How can a nanobody grip a site where small hydrophobic patches lie among charged side chains? The target, a bacterial HEPN domain-containing protein, offers such a surface across several helices and loops. A binder must cover the nonpolar patches while finding partners for any charges it shields from water.

Target sequence: MNKKVEPSVAEEWLKIARKDWQRIGRNLRAHDLEAGAFFLQQSLEKYLKAFLLSQEWKLRKIHELDALLDEALRHDPALEVFRDLCERVSGYYFAERYPPLGAFDLDPEDLREDLKAARSFVKTMFPDEKLGRS

Starting nanobody: QVQLVESGGGLVQAGGSLRLSCAASGSTSGISAMGWYRQAPGKQRELVAAIPRDGDLLYGDFVKGRFTISRGNAKNTVYLQMNSLSVEDTAVYYCAAKTLVRPLKYKTYWGQGTQVTVSS

Predicted starting complex, target first:
């Protein structure tokens, strides 16, 4: 029994954040912008939760990235630079769940810019994280 | 424990250039990334540039190609070349080093800051 080498809760959240990150690219290559945007939100939510859990935060049912960012600022105030990103990407969660509200206005260039900022956000939280092509 | 010493700040006219330097000392083997942040009076501290030990350089959106971060030969020194400076670049510039202290947990060390003042 290898109980002493089991991954932490933070590591398990990091694993699922990575899976959602890969789904962004797959959906964009399939020309499904809405699914790509949804998985961008899902991936960042899970990366933020992994970051917070690594700081001994107790898991809470929060989906809004700006609310998770508020918690993360207590540990790294420099993350404030990503507030606009968090606010925009939080909308992708609601747009997919409530289609009449805005999925139809998604611009591929805006999503590409959000993905670039998201790479910086993840690398700021986890400098050693590998996110694919540089 | 990591100590960071900045240098190279000062007064410069708009359109001019400055080169900031930061040297890290102490327990530097665990540094995962180094970088520069800035803080103007009444504003939040913001990312200027970061250089991970492994991976792509990061720049704040306001940099727009004007600044370049690089490592020195010793790898525990970073530089920020700042070109085409404007009054909006006036701030205290802080060197930062992120050190892995436990799995997935980082500690950020900060320098004392160096003032950059751009006159019109």

The structures and outcomes that follow are predictions from a structural model, plausible but untested by experiment. Residues are numbered sequentially along each chain, without an antibody numbering scheme. Each design modifies the working design, the best so far, which is initially the starting nanobody.

## Design 1: positions 104 and 106

What does p.Leu104Val/p.Tyr106Trp do in the binder's CDR3 loop?

It is expected to reduce affinity sharply and is set aside. Beforehand, binder Leu104 rests against target Ala10, Glu11, Leu14 and Phe126, while binder Tyr106 lies along target Phe126, Pro127 and Asp128, hydrogen-bonding to the aspartate. The variant cannot be placed reliably. Valine may be too short or tryptophan too bulky, but their effects cannot be separated.

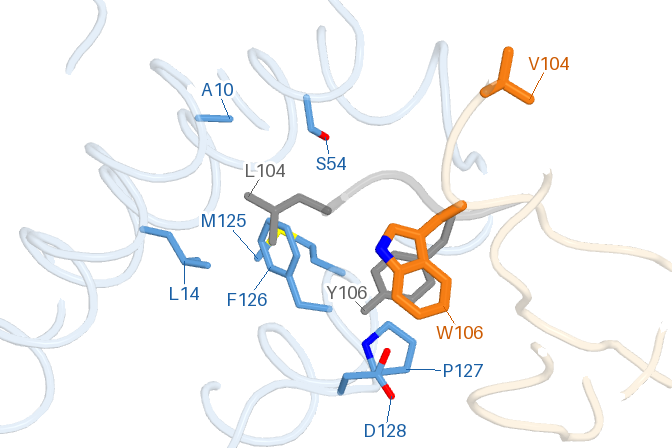
The p.Leu104Val/p.Tyr106Trp variant is overlaid on the earlier pose near target Ala10, Leu14, Phe126 and Asp128, with old side chains gray, new ones orange and target residues blue. In every panel, a dashed line is a polar contact in that particular model; the description keeps to bonds found in a majority of the models.

## Design 2: two tryptophans

How does CDR3 fare with p.Leu100Trp/p.Tyr106Trp?

This variant scores far below the working design. Binder Leu100 originally just grazes target Asp128, and no dependable binding geometry emerges after the edits. Trp106 is shared with the previous design, which casts suspicion on it without isolating it.

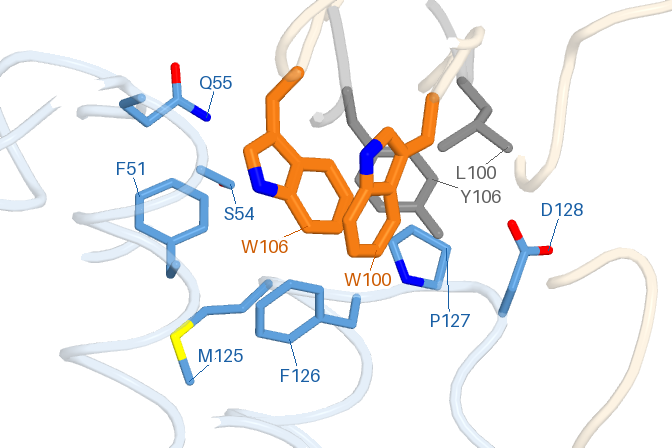
The p.Leu100Trp/p.Tyr106Trp variant is overlaid on the earlier pose near target Gln55, Phe126, Pro127 and Asp128.

## Design 3: positions 98 and 102

What follows from p.Lys98Tyr/p.Arg102Lys, also in CDR3?

The pair is predicted to destabilize the complex severely. In the working design, binder Lys98 forms a salt bridge with target Asp76, hydrogen-bonds to the backbone of target Thr124 and leans on target Pro127. Binder Arg102 pairs with target Glu56. The variant's placement is uncertain, but tyrosine cannot supply the charge that Asp76 meets, a plausible part of the cost.

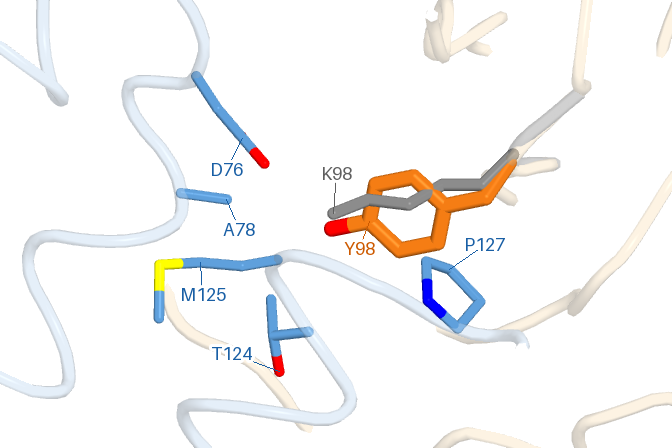
The p.Lys98Tyr edit is overlaid on the earlier pose near target Asp76, Thr124 and Pro127.

## Design 4: a leucine isomer

Does moving a side-chain branch, as in p.Leu104Ile, matter?

Yes: the variant is predicted to bind more tightly and becomes the working design. Binder Ile104 keeps leucine's contacts with target Ala10, Glu11, Leu14 and Phe126, while a backbone hydrogen bond to target Ser54 gives way to packing. Elsewhere, binder Leu58 gains contact with target Phe82. Isoleucine's shape may suit this largely nonpolar patch better.

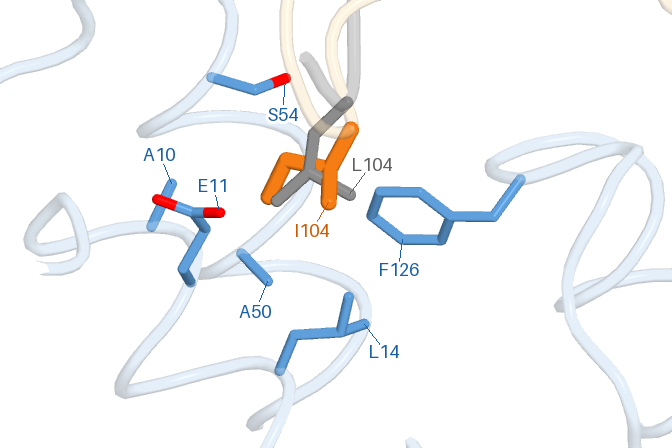
The p.Leu104Ile edit is shown among target Ala10, Glu11, Leu14, Ser54 and Phe126.

## Design 5: histidine in CDR2

What is the effect of p.Asp54His?

A large reduction in affinity is expected, so aspartate stays. Binder Asp54 forms a salt bridge with target Lys130, whereas the histidine variant has no trustworthy placement. Losing a negative charge near lysine may matter in this particular design, though the contacts alone do not explain so large an effect.

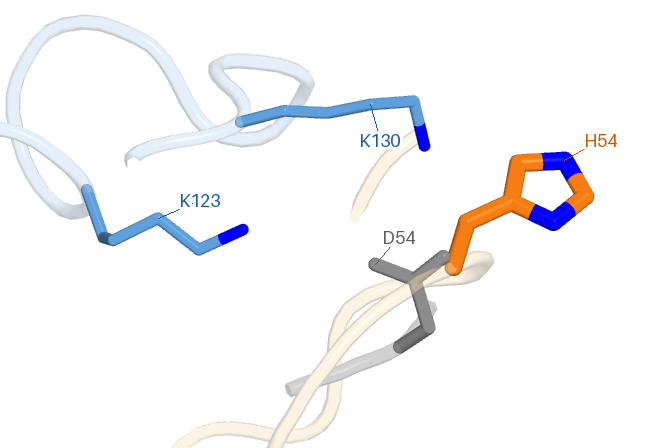
The p.Asp54His edit is shown beside target Lys123 and Lys130.

## Design 6: two CDR3 charges

What happens when p.Arg102Ala/p.Lys105Thr removes two positive charges?

The result scores above the working design, and both edits are carried forward. Going in, binder Lys105 pairs with target Glu56, which binder Arg102 only brushes. Afterward, Ala102 has no persistent partner and Thr105 lightly touches target Ser54 and Gln55. With a salt bridge lost, these contacts do not explain the gain.

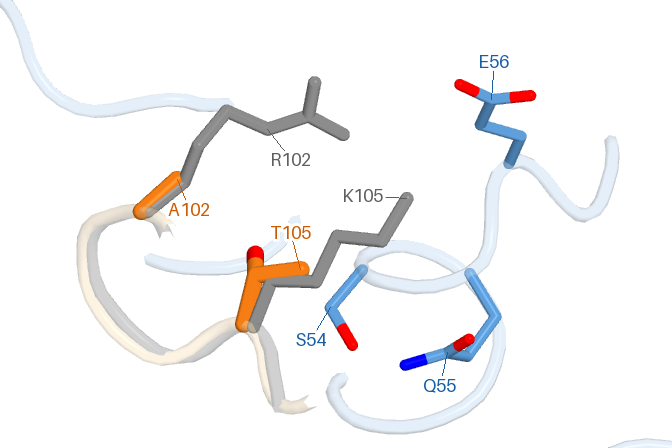
The p.Arg102Ala/p.Lys105Thr edits are shown near target Ser54, Gln55 and Glu56.

## Design 7: arginine in CDR1

How does the complex respond to p.Ser32Arg?

The edit is predicted to stabilize the complex and joins the working design. Binder Ser32 contacts target Pro127 and hydrogen-bonds to target Asp128. Arginine lies against both and forms a salt bridge with the aspartate. That pairing probably outweighs the packing lost between binder Ala33 and target Pro127, and between binder Tyr106 and target Asp128.

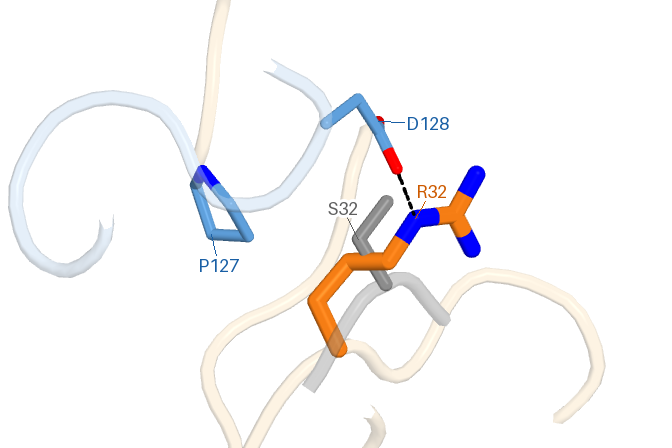
The p.Ser32Arg edit is shown beside target Pro127 and Asp128.

## Design 8: positions 52 and 108

What comes of editing CDR2 and CDR3 together with p.Pro52Asn/p.Thr108Ile?

The combination is expected to enhance affinity, and both edits are kept. Binder Pro52 has no lasting target contact, while Asn52 just reaches target Lys123. Binder Thr108 skims target His75, whereas Ile108 sits against target Asp76.

Other contacts also appear: binder Tyr37 hydrogen-bonds to target Asp76, binder Asp54 pairs with target Lys123, and binder Leu58 meets target Val81. The interface may settle more snugly overall, but neither edit can claim that alone.

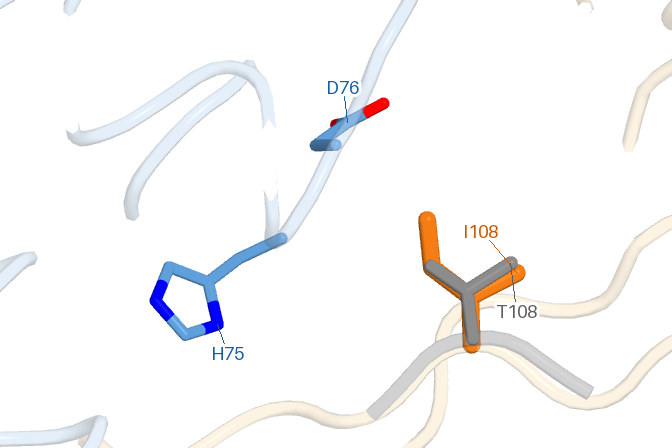
The p.Thr108Ile edit is shown beside target His75 and Asp76.

## Design 9: positions 98 and 103

Where does p.Lys98Tyr/p.Pro103Lys rank?

It scores below the working design and is dropped. Binder Tyr98 retains contact with target Thr124 and Pro127 and adds packing and a hydrogen bond at target Met125, but the salt bridge to target Asp76 disappears. Binder Lys103 pairs with target Glu11, which proline hardly reaches, while binder Tyr106 loses packing against target Asp128. Both designs containing Tyr98 fall behind, suggesting that lysine's charge matters, although neither tests it alone.

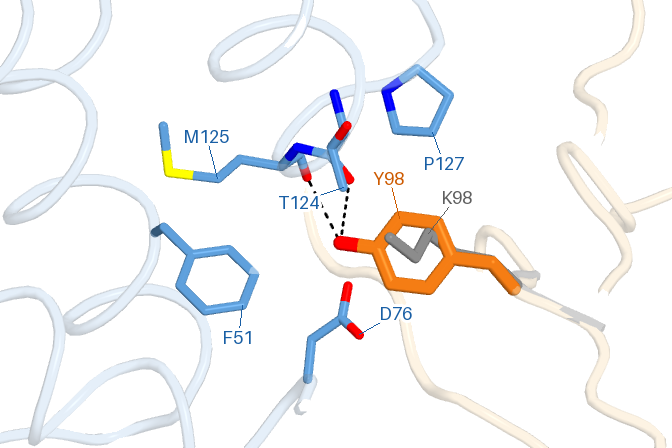
The p.Lys98Tyr edit is shown among target Asp76, Thr124, Met125 and Pro127.

## Design 10: positions 32 and 105

What does p.Arg32Ser/p.Thr105Leu change?

Predicted affinity is about the same, so the working design stands. Binder Ser32 trades the salt bridge with target Asp128 for a hydrogen bond, while binder Leu105 sits more fully against target Ser54 and Gln55. Binder Ala33, Asp54 and Ile104 regain contacts with target Pro127, Lys130 and Ser54, respectively. These gains may offset the loss of arginine.

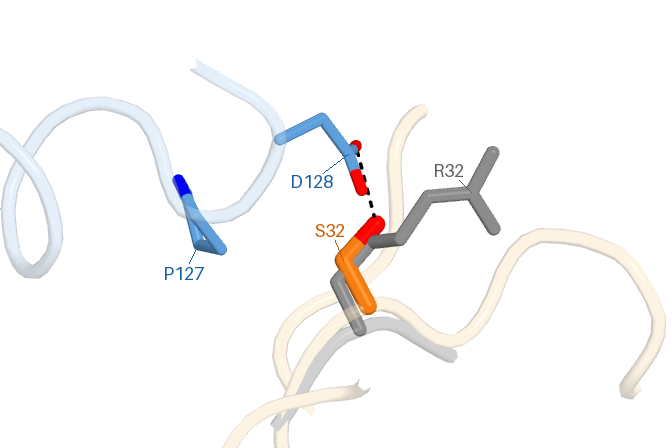
The p.Arg32Ser edit is shown beside target Pro127 and Asp128.

## Design 11: positions 54 and 59

How does CDR2 take p.Asp54Trp/p.Tyr59Met?

The variant scores roughly level with the working design and is not adopted. Binder Trp54 gives up the salt bridge to target Lys123 and lies against target Pro127 and Asp128, while binder Tyr106 loses its packing with that aspartate. Binder residue 59 grazes target Val81 either way. New packing may replace the charge pair, so an acid at position 54 is apparently dispensable here.

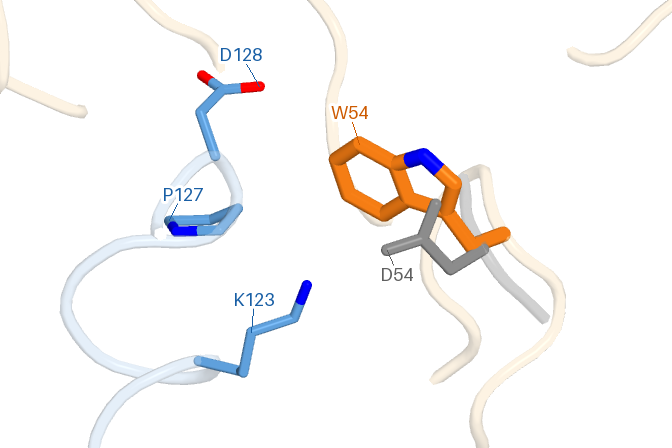
The p.Asp54Trp edit is shown near target Lys123, Pro127 and Asp128.

## Design 12: tryptophan and arginine

What results from p.Ile104Trp/p.Tyr106Arg?

This nanobody is predicted to bind far more weakly and is discarded. In the working design, binder Ile104 and Tyr106 both contact target Phe126 and their respective neighboring patches. The variant yields no convincing arrangement. Tryptophan may crowd the patch around target Leu14, and arginine may replace an aromatic ring poorly.

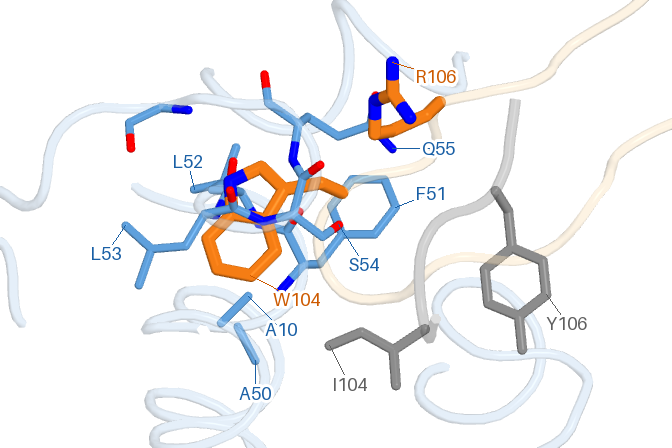
The p.Ile104Trp/p.Tyr106Arg variant is overlaid on the earlier pose near target Ala10, Phe51, Ser54 and Gln55.

## Design 13: a longer acid

Does the extra methylene of p.Asp54Glu make a difference?

Little change in affinity is expected, and aspartate remains. Either binder acid forms a salt bridge with target Lys123, whose flexible side chain presumably accommodates both lengths.

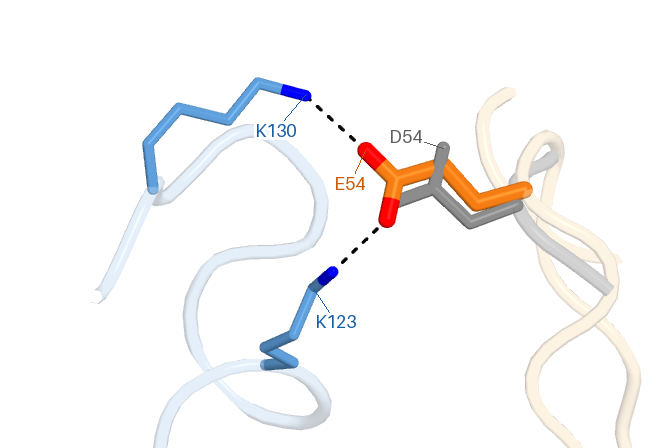
The p.Asp54Glu edit is shown beside target Lys123 and Lys130.

## Design 14: an amide in CDR3

How does p.Thr105Asn compare?

The complex is predicted to be about as stable as before, so threonine stays. Binder Asn105 hydrogen-bonds to target Gln55, which Thr105 only brushes. The new bond may merely replace bonds to water.

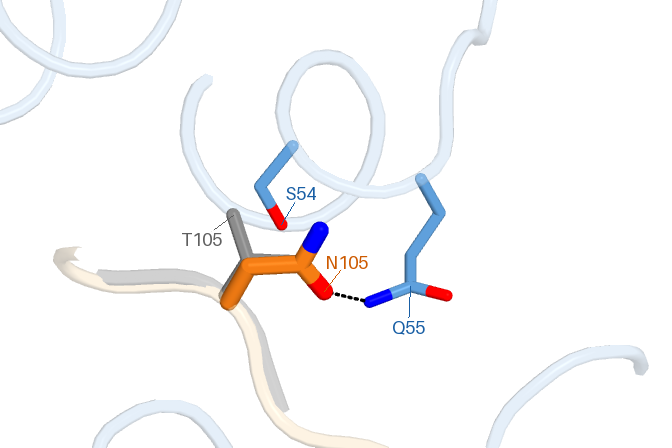
The p.Thr105Asn edit is shown beside target Ser54 and Gln55.

## Design 15: positions 100 and 106

What is the outcome of p.Leu100Lys/p.Tyr106Phe?

It scores on a par with the working design, which is retained. Binder Phe106 still covers target Phe126, Pro127 and Asp128 and keeps its backbone hydrogen bond to target Gln55, but loses tyrosine's hydrogen bonds to Asp128. Binder Lys100 turns leucine's glancing contact with that aspartate into a salt bridge, while binder Ile104 loses contact with target Phe126. Either the hydroxyl contributes little or the new charge pair compensates.

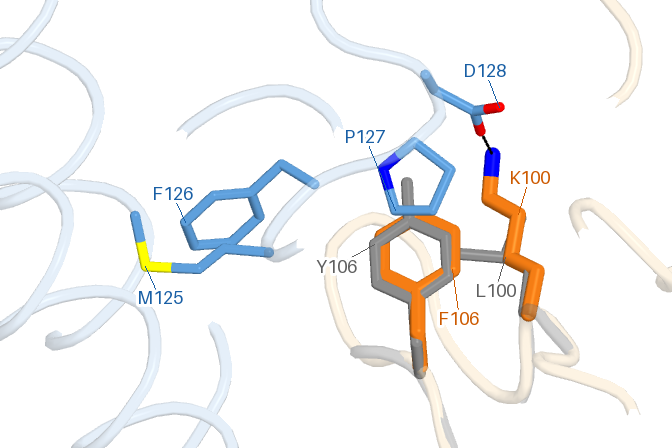
The p.Leu100Lys/p.Tyr106Phe edits are shown near target Phe126, Pro127 and Asp128.

## What this target wants

The best overall is design 8, which carries p.Ser32Arg/p.Pro52Asn/p.Arg102Ala/p.Leu104Ile/p.Lys105Thr/p.Thr108Ile. It scores far above the starting nanobody, and its interface is predicted with confidence.

Final sequence: QVQLVESGGGLVQAGGSLRLSCAASGSTSGIRAMGWYRQAPGKQRELVAAINRDGDLLYGDFVKGRFTISRGNAKNTVYLQMNSLSVEDTAVYYCAAKTLVAPITYKIYWGQGTQVTVSS

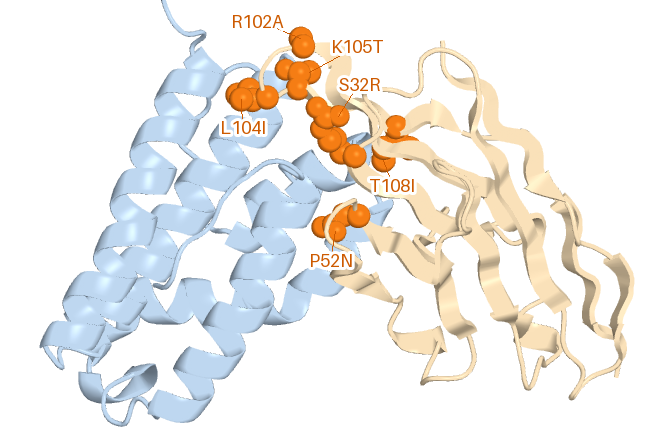
The whole final complex shows the target in pale blue and the binder in pale orange, with side chains that differ from the start as orange spheres.

The predictions favor a CDR3 with isoleucine at binder position 104, against target Ala10, Leu14 and Phe126, and a single aromatic ring at binder position 106, along target Phe126 to Asp128. Around these, they favor complementary charges: binder Arg32 for target Asp128, and binder Lys98 for target Asp76. Binder Asp54 and Asp56 meet target Lys123, though position 54 also accepts glutamate or, alongside Met59, tryptophan. Binder Tyr37, Leu47, Leu58 and Ile108 extend the packing over the target's Asp76 to Phe82 stretch. Binder positions 102 and 105 need no positive charge, and 105 tolerates varied side chains.

The predictions disfavor histidine at binder position 54, at least in the setting tested. On the less direct evidence of paired edits, they also argue against tyrosine at 98, valine or tryptophan at 104, and tryptophan or arginine at 106.